Student: The target is the NAC domain of NAC domain-containing protein 74 from Oryza sativa subsp. japonica.

Target sequence: LPPGFGFHPKDTELISHYLKKKIHGQKIEYEIIPEVDIYKHEPWDLPAKCDVPTQDNKWHFFAARDRKYPNGSRSNRATVAGYWKSTGKDRAIKMGKQTIGTKKTLVFHEGRPPTGRRTEWIMHEYYIDERECQACPDMKDAYVLCRITKR

Starting nanobody, numbered sequentially along the chain: EVQLVESGGGLVQPGGSLRLSCAASGFPLQDHDMYWVRQAPGKGLEWVSEISGFGDDSKYPQSVRGRFTISRDNAKNTLYLQMNSLRPEDTAVYYCAKLPPGFTPSYFPLPFAVRGQGTLVTVSS

The predicted pose of the binder on its target:
Amino acid sequence: LPPGFGFHPKDTELISHYLKKKIHGQKIEYEIIPEVDIYKHEPWDLPAKCDVPTQDNKWHFFAARDRKYPNGSRSNRATVAGYWKSTGKDRAIKMGKQTIGTKKTLVFHEGRPPTGRRTEWIMHEYYIDERECQACPDMKDAYVLCRITKR
Amino acid sequence: EVQLVESGGGLVQPGGSLRLSCAASGFPLQDHDMYWVRQAPGKGLEWVSEISGFGDDSKYPQSVRGRFTISRDNAKNTLYLQMNSLRPEDTAVYYCAKLPPGFTPSYFPLPFAVRGQGTLVTVSS
Repeated sequence: LPPGFGFHPKDTELISHYLKKKIHGQKIEYEIIPEVDIYKHEPWDLPAKCDVPTQDNKWHFFAARDRKYPNGSRSNRATVAGYWKSTGKDRAIKMGKQTIGTKKTLVFHEGRPPTGRRTEWIMHEYYIDERECQACPDMKDAYVLCRITKR
Repeated sequence: EVQLVESGGGLVQPGGSLRLSCAASGFPLQDHDMYWVRQAPGKGLEWVSEISGFGDDSKYPQSVRGRFTISRDNAKNTLYLQMNSLRPEDTAVYYCAKLPPGFTPSYFPLPFAVRGQGTLVTVSS
């Protein structure tokens, strides 16, 4: 990424531009949001997989969803060192009055349930609304966009 | 396939006004942060305005604040720059440029921005 750029997308931009393009197979000009297998890495190892240095401790990734492992494999958000646990309510992301997607929040815990210790690592998972995928509705669940944040 | 075509430049006296246009094709303006930049003779590129893609927020450097106004017409897919109270130091080739959503410029030129061929503005008596 050339000097002179910052990357600070809003929730609406993540869904309506980046995730929508990825799901529709459209080219995104930069590799600003790489594709990784998010749960095969510890959160502290994920920043190194993003080529864009940030000053705000936020990193963005696409995570592919394999049809061989539908929602069942996603309920297992464990790594070698710990696990991601859902927190709070899912939030609708709207452009105007139209819901364009959903944001889920998770916090990484070191160790194994129930004794895992809450860490400073936050993940937001962004899901596209089916109305945004009408041209290719079977691709609605092909990708999730993940934002990793260290508080 | 993405194209930006600037127009509306010309010779104007100090204190005068001009309105620049940038016709965009190959993408919808409403989805992208758009910029006007200029290049004075013998100088590098200078950022002179920004309008955000999804919020229509406008920003200006101190050198043009209060004199220049960026706007867009999404139905015509056209970006505008209204320039008032023009000064000789505003003499430059003006370009419109786009970045994907979420990117912000800094003090450096935008080397990967798509831009047009420019339109010359000359402010002279």

All structures and binding effects here are computed predictions, not measurements.

What's the likely effect of the binder substitutions F103V, T104S and P111M?

Tutor: Likely a loss in binding, so the starting design remains the current lead. All three sit in the CDR3 loop. Neither version settles into a reliable pose, so contacts cannot explain the loss.

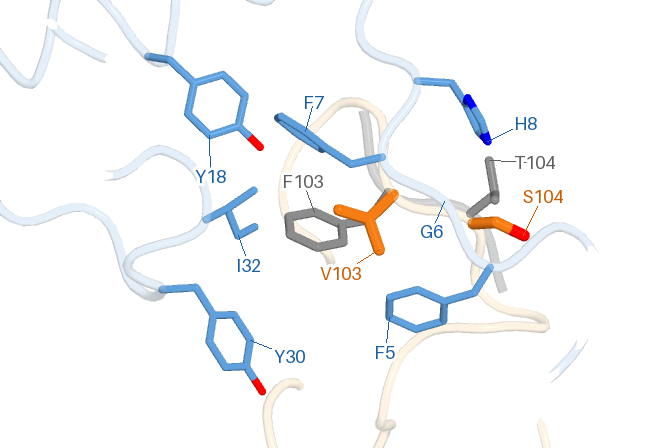
Binder substitutions F103V and T104S, with old side chains in gray, new ones in orange, and target residues, including F7, Y30 and I32, in blue. Only one of the repeated predictions is pictured each time, with dashes for its possible hydrogen bonds; the description keeps to bonds found in a majority of the models.

Student: In the model, do H32Q and P105H tighten or loosen the complex?

Tutor: Neither; predicted binding is about the same, and the current lead stays. These put different polar side chains in CDR1 and CDR3, but the binder's placement is still too uncertain to interpret.

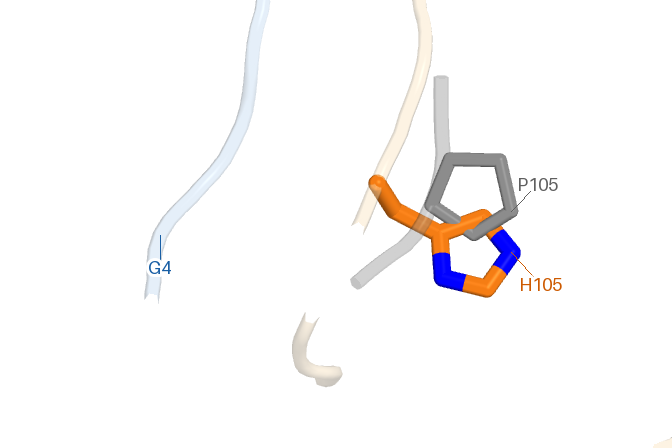
Binder substitution P105H with target G4.

Student: Help me understand how L99I and G102M affect recognition of the target.

Tutor: Predicted recognition suffers, and both are dropped. Replacing glycine restricts the backbone, and isoleucine branches closer to it than leucine does, so CDR3 might lose a useful shape. Without a dependable pose, that is only a guess.

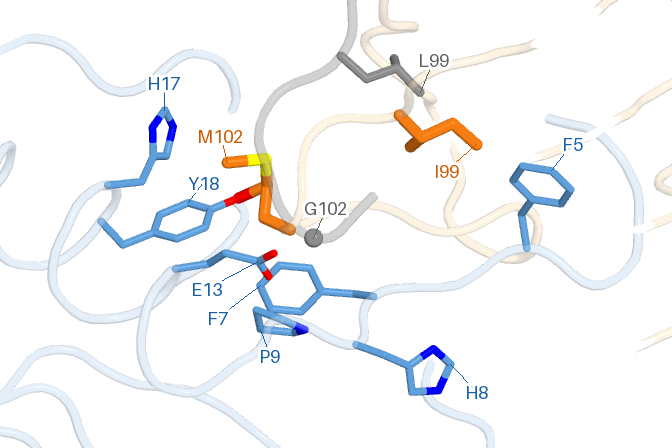
Binder substitutions G102M and L99I with target residues including F7, H8 and Y18.

Student: Weaker or stronger: the binder with H32Y, P105Y and S106G?

Tutor: Stronger, by prediction, and this becomes the current lead. There is now a readable pose, in which binder Y32 in CDR1 rests against target H17, a reasonable pairing of two rings. Binder Y105 and G106 in CDR3 make no consistent contact, though exchanging a proline and adding a glycine may free the loop. No single substitution can take the credit.

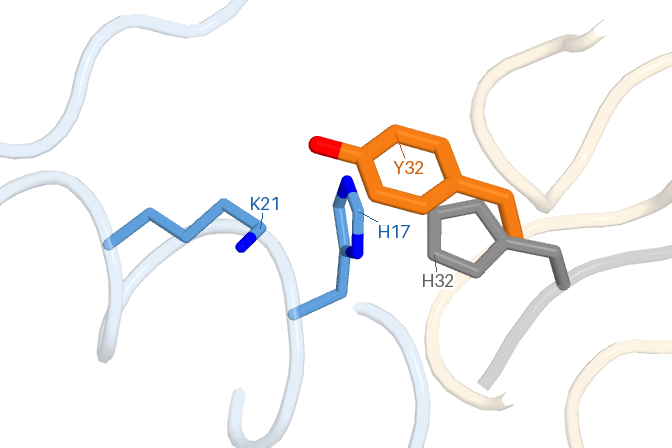
Binder substitution H32Y with target H17 and K21.

Student: Choose one label for F112Y: beneficial, detrimental, or neutral.

Tutor: Beneficial in the prediction, though only slightly, and it is kept. In CDR3, binder F112 lay against a hydrophobic patch formed by target F5, Y30, I32 and V52. Tyrosine keeps the ring and those contacts except the one with F5. Its hydroxyl shows no hydrogen bond to the target, so the small gain is unexplained.

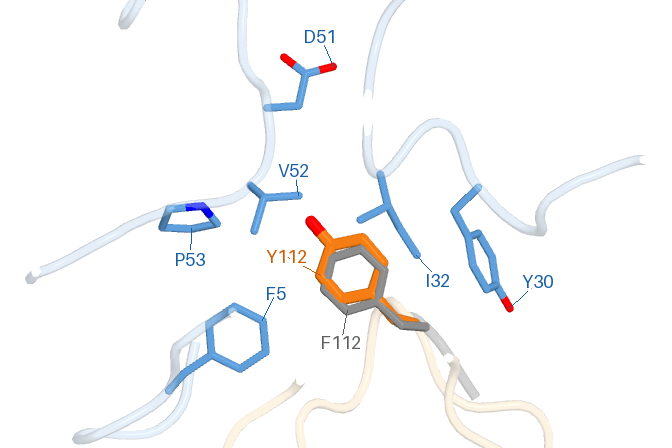
Binder substitution F112Y with target residues including F5, Y30, I32 and V52.

Student: Is Y107W bad news for binding?

Tutor: Yes, it's predicted to be bad news, and the current lead stands. This CDR3 side chain trades contact with target P2 for contact with target G6, which offers a large ring little surface. Binder Y32 gains a hydrogen bond to target K21, but binder F54 leaves target E13 and binder K98 loses its salt bridge to target E29. The larger ring seems poorly accommodated in this version of the loop.

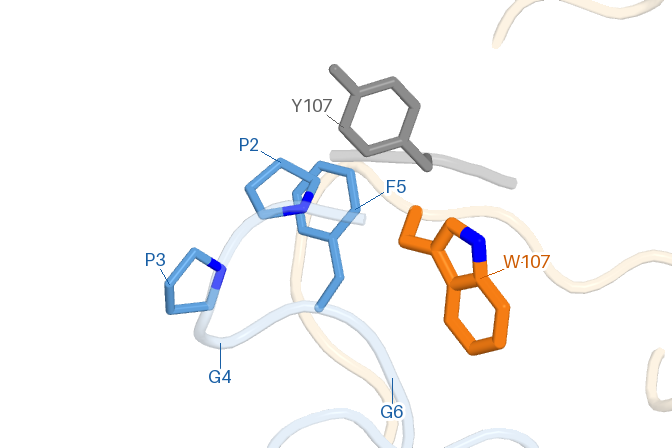
Binder substitution Y107W with target residues P2 through G6.

Student: What's the likely effect of combining T104G, Y107W, L110S and Y112A?

Tutor: Likely a gain in binding, and all four CDR3 substitutions enter the current lead. Binder W107 now covers target F5, Y30, I32 and V52 and hydrogen-bonds to the backbone of target G6. Binder A112 touches only target Y30, giving up I32 and V52. Since tryptophan alone hurt, a plausible inference is that shrinking residue 112 opens the patch to it, although this step doesn't isolate that pair.

Binder G104 loses threonine's hydrogen bonds to target G6 and H8, and binder P100 leaves target I32. In return, binder F103 reaches target Y30, while binder Y105 meets target P3 and pairs backbones with target G4. Binder position 110 has no lasting contact before or after.

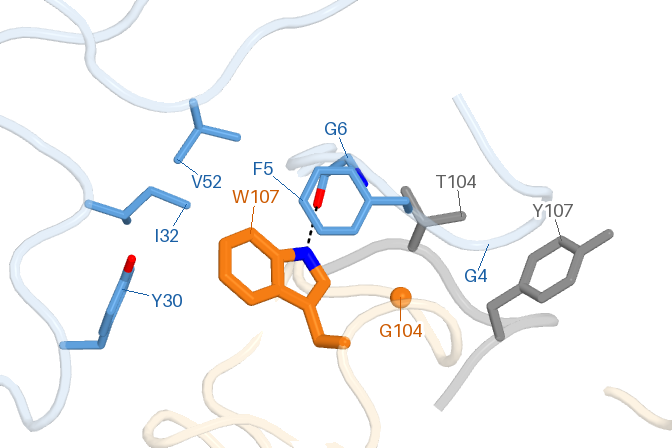
Binder substitutions Y107W and T104G, with the old binder overlaid on the new pose and target residues including F5, Y30, I32 and V52.

Student: Do F54K, P100Q, Y105V and G106S tighten or loosen the modelled complex?

Tutor: They loosen it in the model, so none is kept. Binder Q100 hydrogen-bonds to target Y18 and the backbone of E29 and Y30, where proline only grazed the surface. However, binder K54 in CDR2 loses phenylalanine's packing against target S16 and M95. Binder positions 105 and 106 both lose backbone hydrogen bonds to target G4, although S106 touches target F5. Binder Y32 and P101 also come away from target H17 and Y18, respectively. The new polar contacts apparently cannot repay these losses.

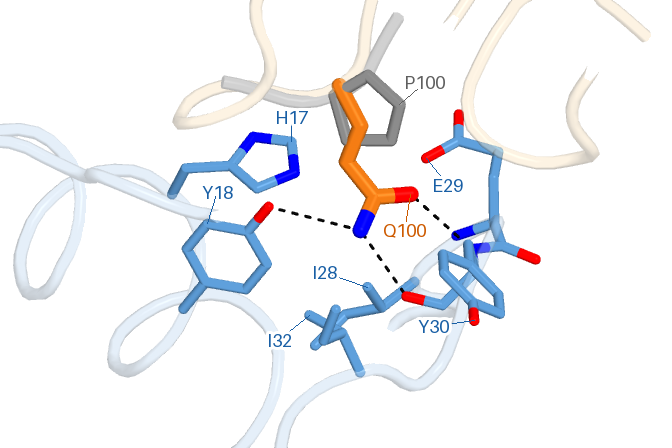
Binder substitution P100Q with target residues including Y18, E29 and Y30.

Student: How do F54D and F103L affect how well the binder recognises the target?

Tutor: Predicted recognition looks essentially the same, so the current lead is unchanged. Binder D54 gives up target S16 and M95, while L103, still hydrophobic, holds target F7 and I32 but not Y30. Binder S110 and P111 pick up target Y30, and binder A112 meets target E29. Those gains may offset the losses, which include binder Y32's contact with target H17 and binder K98's salt bridge. It may also help that binder D33 no longer sits near the like-charged target E13.

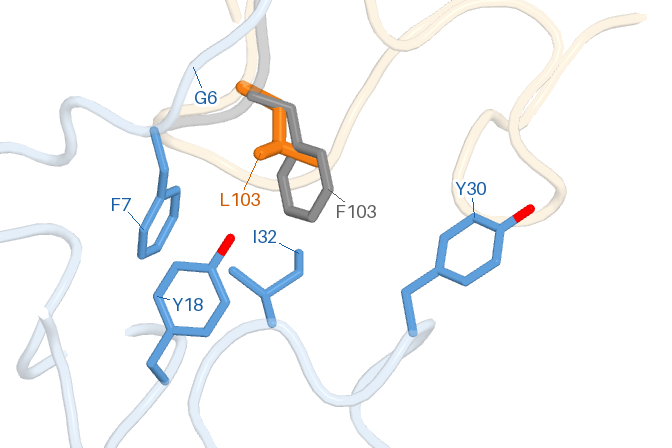
Binder substitution F103L with target residues including F7, Y30 and I32.

Student: Weaker or stronger with A112F?

Tutor: Weaker in the prediction, so alanine stays. The ring adds target I32 to its contact with Y30, and other contacts appear, including a hydrogen bond from binder Y32 to target K21. But binder F103 leaves target Y30, binder Y105 loses its backbone bond to target G4, and binder K98 loses its salt bridge. An aromatic residue here served earlier designs; with binder W107 on the same patch, it probably crowds the loop.

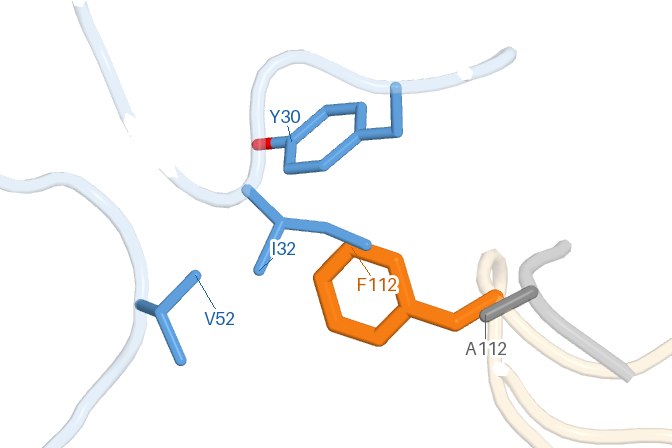
Binder substitution A112F with target Y30, I32 and V52.

Student: Which label fits Y32N, F54D and S58T: beneficial, detrimental, or neutral?

Tutor: Detrimental, as computed, and the set is discarded. Binder N32 loses tyrosine's packing against target H17 and E29 and its hydrogen bond to E29. Binder D54 forms a salt bridge with target K10, but binder K98 loses its own, and binder P101 leaves target Y18. Binder position 58, in CDR2, stays off the target. Asparagine may be too short to do tyrosine's job, though the blame cannot be separated.

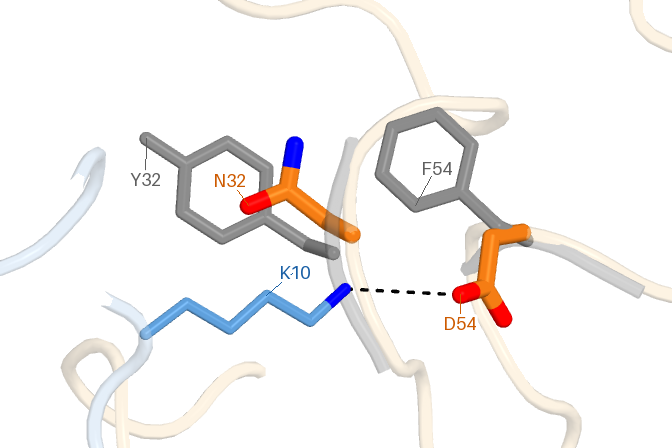
Binder substitutions F54D and Y32N with target K10, the old binder overlaid on the new pose.

Student: Are S58T and P109S bad news for binding?

Tutor: No, they're predicted to be good news, and both join the current lead. Neither position touches the target consistently before or after, so contacts don't account for the gain. An effect on the shape of CDR2 or CDR3 is possible.

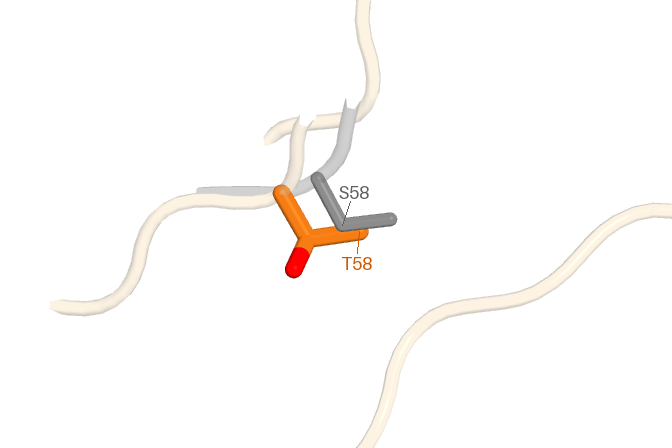
Binder substitution S58T, with no target residue near enough to draw.

Student: What's the likely effect of G102Q and W107M?

Tutor: Likely a large loss in binding, and neither is kept. In the current lead, binder G102 pairs backbones with target H8, and binder W107 covers the hydrophobic patch. The variant has no trustworthy pose at all. Glutamine may hinder the close backbone approach, and methionine lacks tryptophan's broad ring and hydrogen-bond donor; either or both could be responsible.

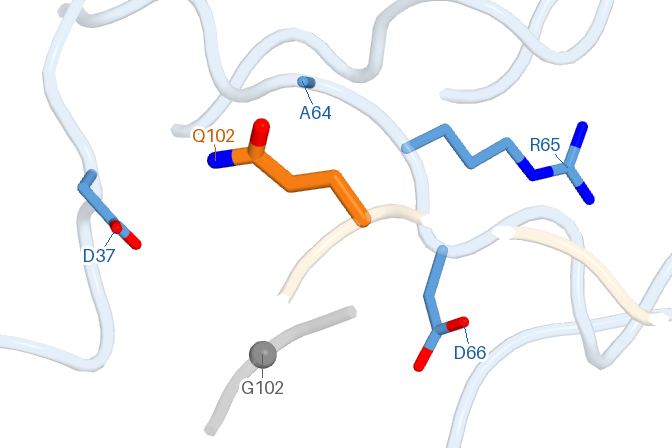
Binder substitution G102Q, with the old binder overlaid on the new pose and target D37, A64, R65 and D66.

Student: In the model, does K98N tighten or loosen the complex?

Tutor: It loosens the modelled complex greatly, so lysine stays. Binder K98 in CDR3 forms a salt bridge with target E29, which the shorter, neutral asparagine hardly reaches. The pose shifts: binder D57 loses its salt bridge to target K10 and binder F54 leaves target M95, while new contacts include a salt bridge from binder D31 to target K21. The F54D and F103L variant lost the E29 bridge at no net cost, so lysine may also help position the binder.

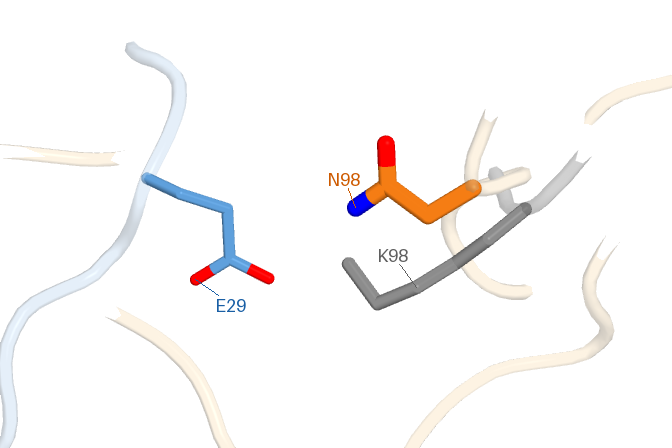
Binder substitution K98N with target E29.

Student: Which design is best overall?

Tutor: The current lead, carrying H32Y, S58T, T104G, P105Y, S106G, Y107W, P109S, L110S and F112A. It is predicted to bind far better than the start, with moderate confidence in its interface.

Final sequence: EVQLVESGGGLVQPGGSLRLSCAASGFPLQDYDMYWVRQAPGKGLEWVSEISGFGDDTKYPQSVRGRFTISRDNAKNTLYLQMNSLRPEDTAVYYCAKLPPGFGYGWFSSPAAVRGQGTLVTVSS

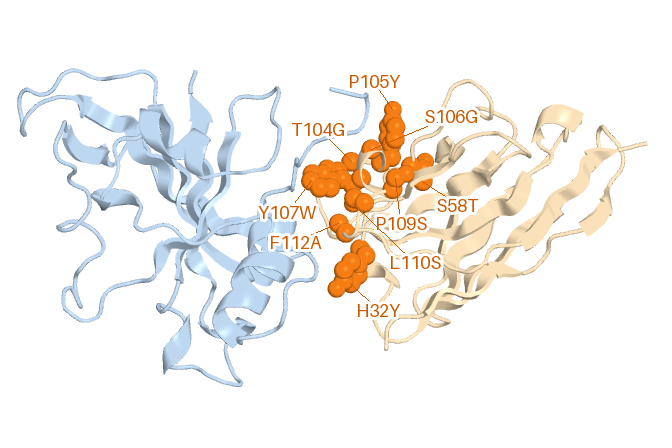
The whole final complex, with the target pale blue, the binder pale orange, and side chains that differ from the start as orange spheres.

Student: What does this target want from a binder?

Tutor: The predictions favor a CDR3 that lies backbone to backbone along the target's N-terminal loop, with binder G102 bonding to target H8, binder G104 to target G6, and binder Y105 and G106 to target G4. Glycines appear to suit that close approach. They also favor hydrophobic cover for target F5, F7, Y30, I32 and V52, supplied by binder W107 and F103 alongside a small residue at 112. Leucine may serve at 103.

Around that core, they favor lysine at binder 98 for target E29, tyrosine at binder 32 for target H17 and E29, and threonine at 58 with serine at 109. Binder P101 against target Y18 and binder D57 opposite target K10 also feature, though neither was varied, while the ring at binder 54 looks less essential.

The predictions argue against removing binder K98, pairing W107 with a bulky ring at 112, or trading the loop's backbone pairing and aromatic packing for extra polar contacts.